The target was a bacterial phosphoribosyl-ATP pyrophosphohydrolase.

Target sequence: MTYSEKLEGTKINYPFDEWYEAYNSGLDQYTDENCDRAKIILDNLIEKLISLEETAPEEEKIGLFEEAVELLNILNEENDGSLIETSESKHLYALFDQIAIAAGLNPEKYGEGKGIASEWSEW

Starting nanobody, numbered sequentially along the chain: QLQLVESGGGLVQAGGSLRLSCTASGSTRYMGWFRQGPGKEREFVASIFWPLDSTYYVDSVKGRFTISRDNAKNTLYLQMNSLKSEDTAVYYCAAKLRGSRGPDRHWGKGTRVTVSS

Predicted structure:
């Protein structure tokens, strides 16, 4: 599989269909606007990693992960922490690690072994 | 320790433009703009992130606002065009130091933008 194909393939593990459905089940925080914004943050991470290319310096790739996690911190804070609670946090940690592996990074080097997103997450 | 000083705010007519600046006292890896309108909570506007100067904008300002920075001067800019009365707010610069870890976001004192109709 190519670098681009590995990165695009991680989208199969997106949680956002479940978030859209949670709105329909009465969880008002999962508005289309909130779900779209979260999905765009992850889509942008993948697009930017692909554009940066496989051989890019690790520091530049890590900066893109930090950006995505910080944008999710901001979104969650704007929603009083209600979008990303324990269940969502565990799913997102796993997703970010899968993206890191697809990008050629070792997630064990980050977050004291707790995964790359845990370096910066506030959820 | 990190000082952020905003400038460029003022009174402007709807449809007009302003350019905000924020000078940091040290090197930063994340800089962004937030704003707080009358009677509203502070909201995110735009960000720029070192080393790639990757940018992100909320939809309400996309196409009208442009974030940029001069890393040699540790200065962040926000070019605001096609201003609307809804853009009236105190605008805050936010930053994270280069080389630091964790969630510590530093804040400026803000600059007021008033858009009159």
């Amino acid at each position: 599989m190519t670098y681009s194909e590995k990165l695009e393939g991680t989208k199969i593990n997106y949680p956002f269909d479940e978030w859209y459905e949670a709105y329909n089940s009465g969880l008002d925080q999962y508005t289309d606007e909130n779900c779209d914004r979260a999905k765009i943050i992850l889509d942008n991470l993948i697009e930017k990693l692909i554009s940066l290319e496989e051989t890019a310096p690790e520091e530049e790739k890590i900066g893109l992960f930090e950006e995505a996690v910080e944008l999710l911190n901001i979104l969650n804070e704007e929603n009083d922490g209600s979008l990303i609670e324990t269940s969502e946090s565990k799913h997102l940690y796993a997703l970010f690690d899968q993206i890191a592996i697809a990008a050629g990074l070792n997630p064990e080097k980050y977050g004291e072994g707790k995964g790359i997103a845990s370096e910066w997450s506030e959820w | 320790q990190l000082q952020l000083v905003e400038s460029g705010g003022g009174l402007v007519q709807a449809g007009g433009s302003l350019r905000l600046s924020c000078t940091a006292s040290g090197s930063t890896r994340y800089m962004g703009w937030f704003r707080q309108g009358p009677g509203k909570e502070r909201e995110f506007v735009a960000s720029i992130f070192w080393p790639l100067d990757s940018t992100y904008y909320v939809d309400s300002v996309k196409g009208r606002f442009t974030i940029s920075r001069d890393n040699a001067k540790n200065t962040l800019y926000l070019q605001m065009n096609s201003l609307k009365s809804e853009d009236t707010a105190v605008y805050y610069c936010a930053a994270k130091l280069r080389g630091s870890r964790g969630p510590d976001r530093h804040w400026g004192k803000g600059t007021r933008v008033t858009v009159s109709s």

All structures and binding outcomes here were computed predictions, and none was measured in an experiment.

The first candidate, Y56D in the binder, gave a large predicted loss against the starting design. The tyrosine had rested against the target's L71, and with aspartate the binder could not be placed reliably. Trading an aromatic ring for a short, negative side chain probably suited neither that leucine nor the acidic surface around it. Y56 stayed.

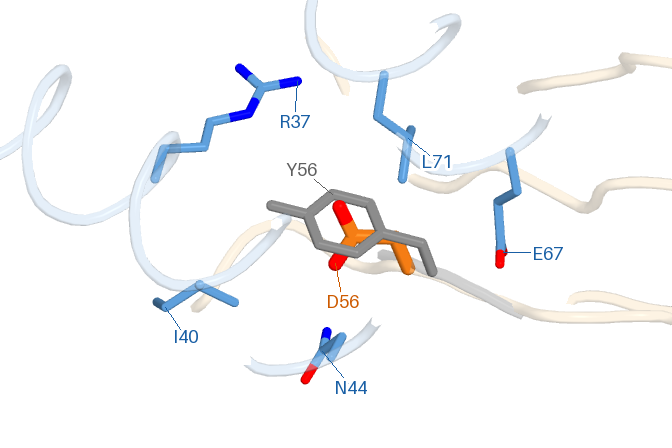
Y56D, with the old side chain in gray, the new one in orange and target residues R37, I40, N44, E67 and L71 in blue. These views use one predicted model apiece and draw its polar contacts as dashes; the text follows the consensus of the predictions, so the two can differ.

P103G brought a predicted gain. The proline had lain against the target's E122, which the glycine only grazed, while the binder's R101 gained contact with target E119. A more flexible backbone may have let this loop settle differently against the target. This candidate became the best design so far.

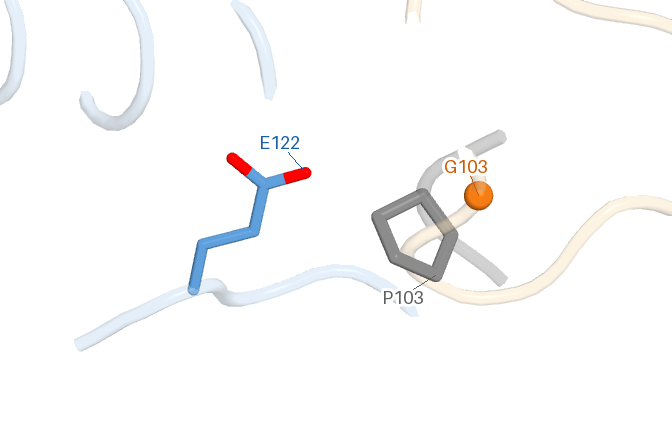
P103G beside target residue E122.

Adding T55Q led to a predicted loss. Both threonine and glutamine formed a backbone hydrogen bond to the target's K48, so the contacts did not explain the difference. Threonine's branched side chain may have supported the local backbone shape better. The change was dropped.

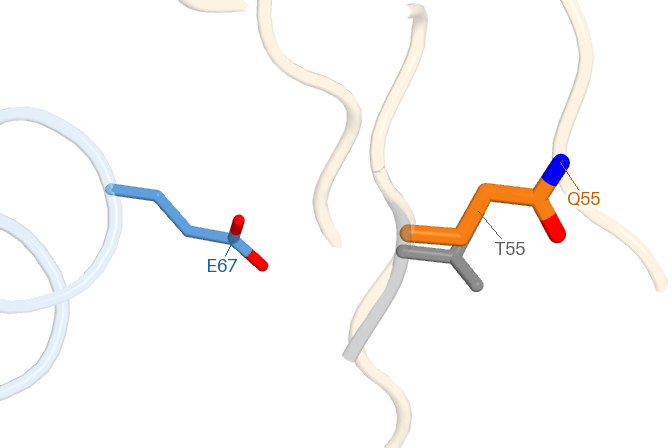
T55Q with target residue E67.

With S100G, the outcome was a predicted gain. The serine had made no lasting contact with the target, and the glycine only brushed target E119 and W120, while the binder's R101 lost its contact with E119. These contacts offered little explanation, though a second glycine might have eased strain in the loop. The best design so far now carried P103G+S100G.

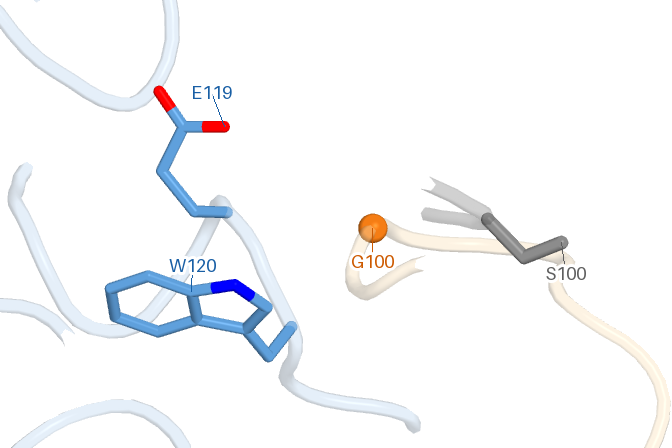
S100G near target E119 and W120, with the old binder laid onto the new pose.

S47R produced a large predicted loss. The small serine had been just within reach of the target's L71, and the arginine variant had no dependable binding pose. There was probably too little room for a long, charged side chain beside this hydrophobic part of the helix, even on an acidic target. S47 was retained.

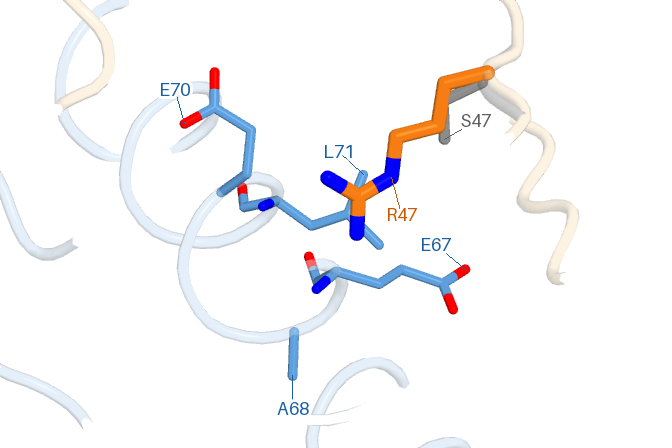
S47R laid onto the earlier design's pose, with target E67, A68, E70 and L71.

Y30F came out as a predicted gain. The tyrosine had leaned on the target's E70, and the phenylalanine kept that contact while also reaching target I74. Removing the hydroxyl plausibly let the ring sit more comfortably by the isoleucine, which the binder's F34 and F44 already touched. The change was carried forward, making P103G+S100G+Y30F the best design so far.

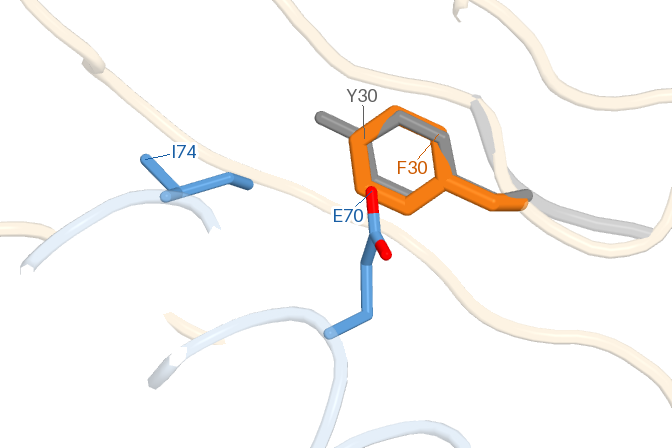
Y30F with target residues E70 and I74.

A large predicted loss followed from K96E. The lysine had lain along the target's E70 and formed salt bridges with both E70 and E122. The glutamate instead put a negative charge close to target E66 and E70, and the pose shifted. The binder's F30 came away from target E70 and I74, and its F34 from I74. New contacts appeared, from binder W50 to target E60 and from binder L52 and Y56 to target K48, but did not compensate. Charge repulsion was the likely cause, and K96 stayed.

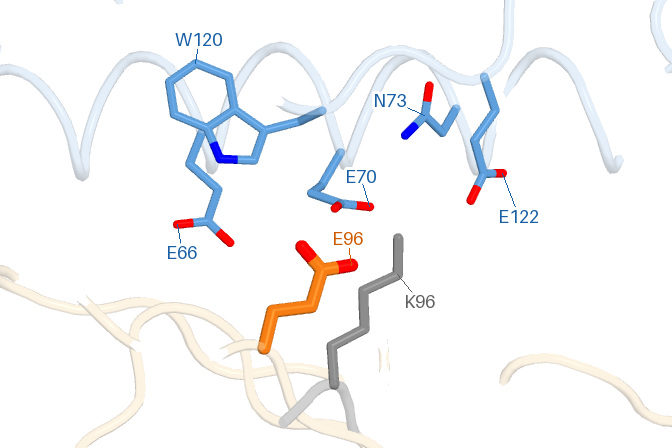
K96E among target residues E66, E70, N73, W120 and E122.

L52G in the binder resulted in a predicted loss. The leucine had nestled against the target's own L52, along with E60 and L64, whereas the glycine held no consistent contact. Removing the side chain probably left this patch uncovered and may also have loosened the binder's loop. The leucine was kept.

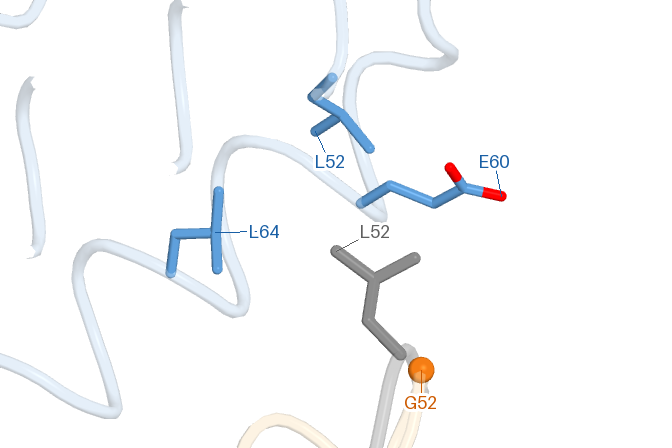
The binder's L52G with the target's L52, E60 and L64.

R29F registered a predicted loss. The phenylalanine still touched the target's E66 but could not form the arginine's salt bridge to it. The binder's F49 also exchanged its contact with target E66 for one with L71. Either the missing charge or the bulky ring could have been responsible, and this candidate alone could not separate them. It was set aside.

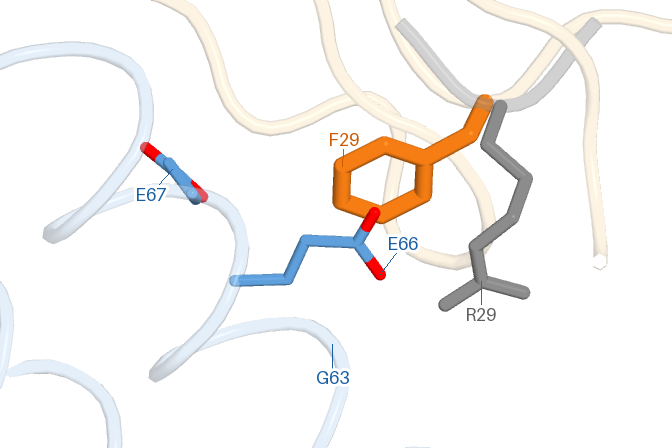
R29F with target residues G63, E66 and E67.

R29V, at the same position, left predicted binding essentially unchanged. Valine also stayed in contact with target E66 without a salt bridge. That suggested the bridge was dispensable, and that the phenylalanine's loss had more to do with its shape or its effect on the binder's F49. The best design so far kept R29.

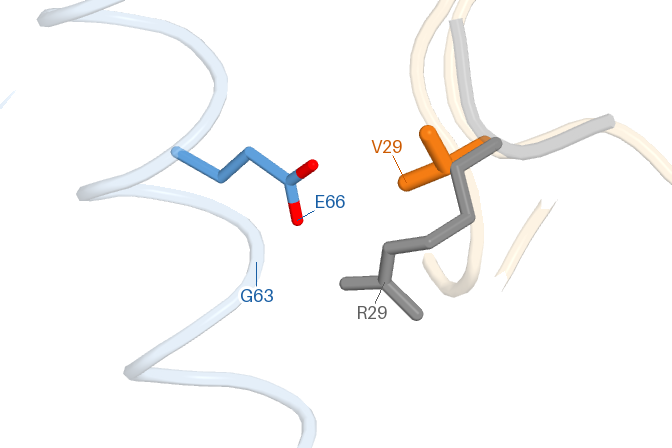
R29V beside target G63 and E66.

R101K made no appreciable difference to the prediction. In the best design so far, the arginine was again in contact with the target's E119, and the lysine kept that contact and added a salt bridge. A charge pair on a flexible loop may have been worth little once competition from water was allowed for. The change was not adopted.

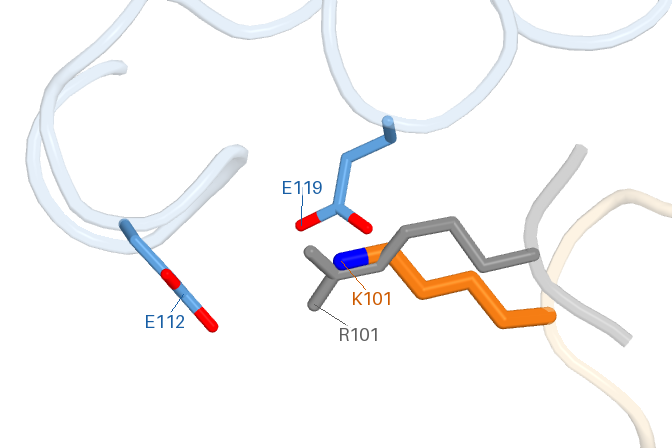
R101K with target residues E112 and E119.

For Y56V, the predicted loss was large. The tyrosine had spanned the target's I41 and L71, while the valine touched L71 and E67 and no longer reached I41. Since both aspartate and valine had fared badly here, the position seemed to need the reach and broad face of the ring, with hydrophobicity alone falling short. Y56 was retained.

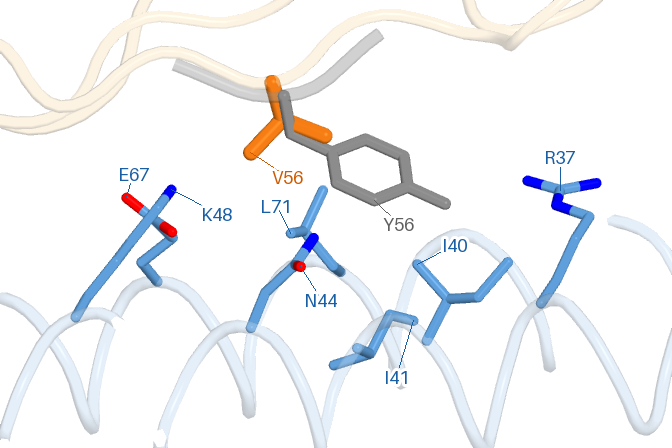
Y56V among target residues R37, I40, I41, N44, K48, E67 and L71.

F49R caused a large predicted loss. The phenylalanine had lain across the target's E66, E67 and E70, and with arginine the prediction settled on no trustworthy arrangement of the complex. A positive charge might have seemed a natural match for those glutamates, but the ring probably served as a flat cover for their nonpolar stems, a role the arginine apparently could not fill. F49 stayed.

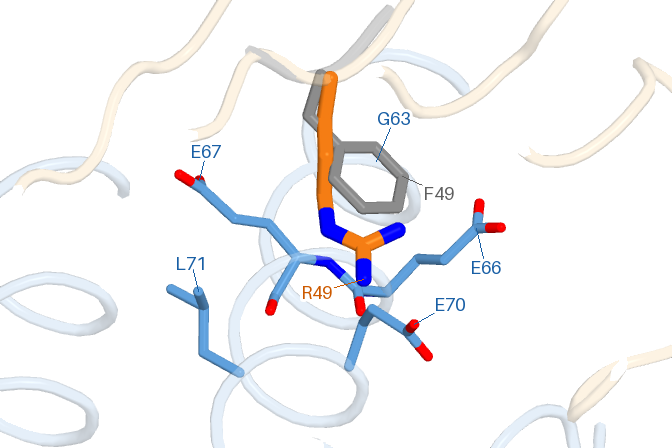
F49R laid onto the earlier design's pose, with target G63, E66, E67, E70 and L71.

P51Y showed a predicted loss. The proline had sat against the target's E60, and the tyrosine met E59 instead. Elsewhere, the binder's F49 left target E70 and touched G63, binder G100 made a backbone hydrogen bond to target E70, and binder R101 reached target E122. The added contacts brought no net benefit, perhaps because the rigid proline had held the loop in a shape that positioned F49 well. The change was discarded.

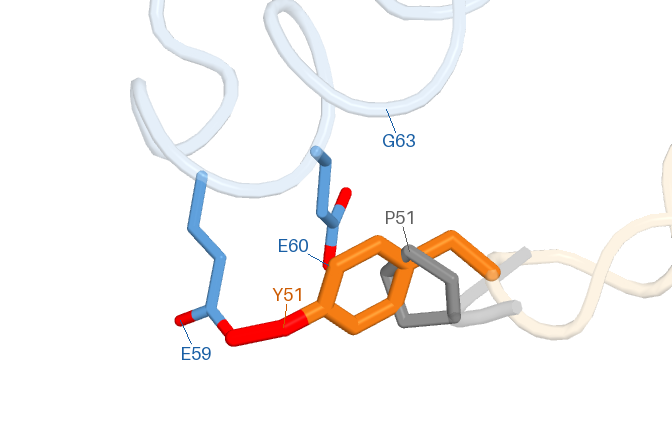
P51Y with target residues E59, E60 and G63.

Making L52F in the binder gave a predicted loss. The phenylalanine preserved the leucine's contacts with target E60 and L64 but lost the one with the target's L52. Taken with the glycine result, this suggested a site with a preferred size, where a larger hydrophobic group fitted less well. The binder kept its leucine.

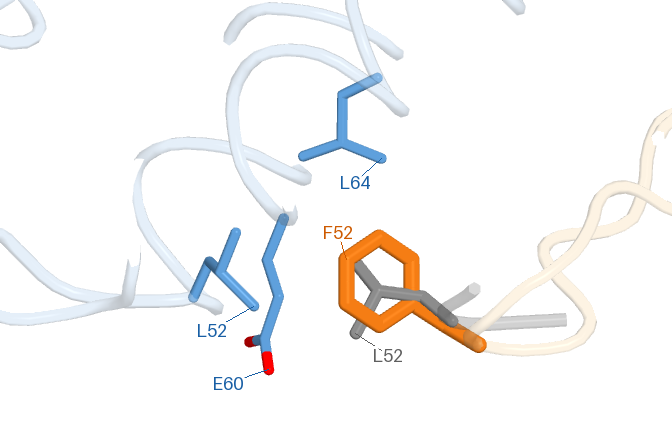
The binder's L52F beside the target's L52, E60 and L64.

R29H was predicted to be about level with the best design so far. The histidine remained against the target's E66 and replaced the salt bridge with a hydrogen bond. With arginine, valine and histidine all comparable, the position appeared fairly tolerant, and only the larger, wholly nonpolar ring of phenylalanine had carried a cost. R29 remained in place.

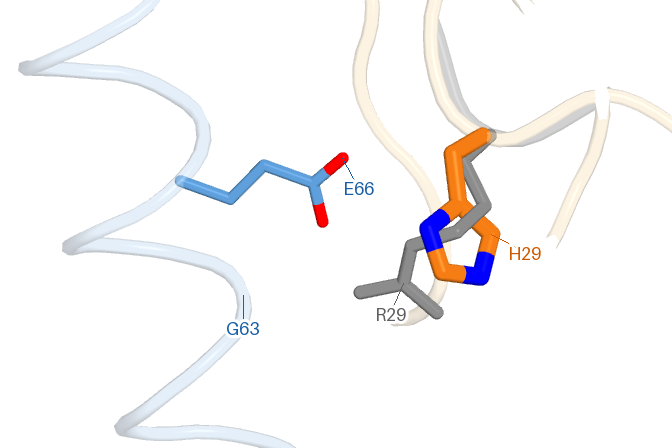
R29H with target residues G63 and E66.

The binder change L52N yielded neither a predicted gain nor a loss. The asparagine touched target E60 but gave up the leucine's contacts with target L52 and L64, so those hydrophobic contacts were apparently not essential. Asparagine is close to leucine in size and shape, and a preference for a medium side chain would account for the glycine and phenylalanine results as well. The change was not carried forward.

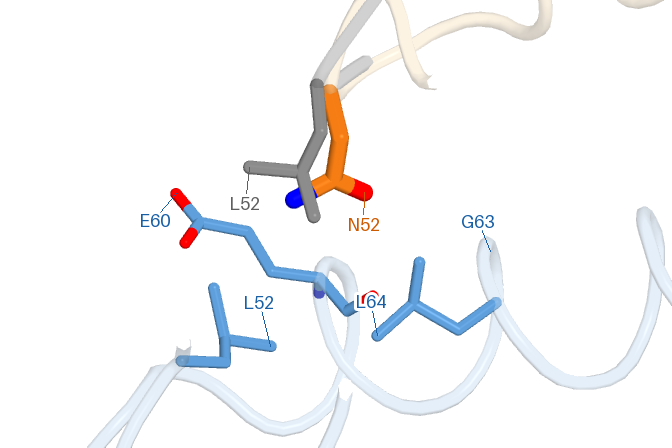
The binder's L52N with the target's L52, E60, G63 and L64.

S47I incurred a large predicted loss. Where the serine had skimmed the target's L71, the isoleucine made only glancing contact with L71 and I74, and the pose moved. The binder's F30 lost target I74, and its F44 lost both the contact with target L71 and the backbone hydrogen bond to E78. Binder F49 gained target L71, and binder Y56 formed hydrogen bonds to target K48 and E67, without making up the difference. As with arginine, extra bulk here probably kept the neighbouring aromatic residues from seating properly. S47 stayed.

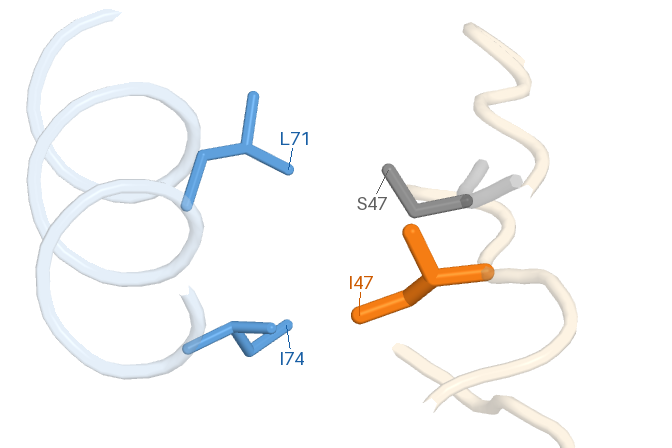
S47I beside target residues L71 and I74.

The best design overall was Y30F+S100G+P103G, a large predicted gain over the starting nanobody.

Final sequence: QLQLVESGGGLVQAGGSLRLSCTASGSTRFMGWFRQGPGKEREFVASIFWPLDSTYYVDSVKGRFTISRDNAKNTLYLQMNSLKSEDTAVYYCAAKLRGGRGGDRHWGKGTRVTVSS

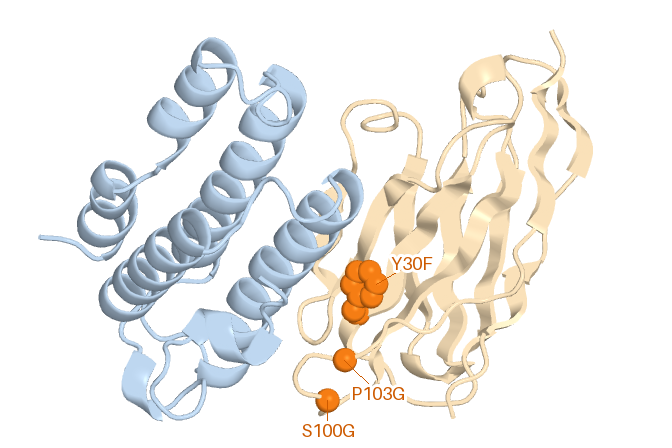
The whole final complex, with the target in pale blue, the binder in pale orange and the changes Y30F, S100G and P103G as orange spheres.

On this target, the predictions favored a binder that laid aromatic rings along the helix running through target E66, E67, E70, L71 and I74. The binder's F49 covered the glutamates, its Y56 spanned target I41 and L71, and every replacement tried for either gave a large predicted loss. Phenylalanine was preferred to tyrosine at binder position 30, where it joined F34 and F44 around target I74. A positive side chain at binder position 96 suited target E70 and E122. The binder's F34, F44, W50, S54 and R105 also made contacts, but were never varied.

Around that core, the predictions favored a small residue at binder position 47, proline at 51, a medium side chain such as leucine or asparagine at 52, threonine at 55, and glycines at 100 and 103. Salt bridges from binder positions 29 and 101 appeared optional. The changes to avoid, by these predictions, were negative charge at 56 or 96, bulk at 47, removal of the ring at 49 or 56, glycine at 52, and large aromatic side chains at 29, 51 or 52.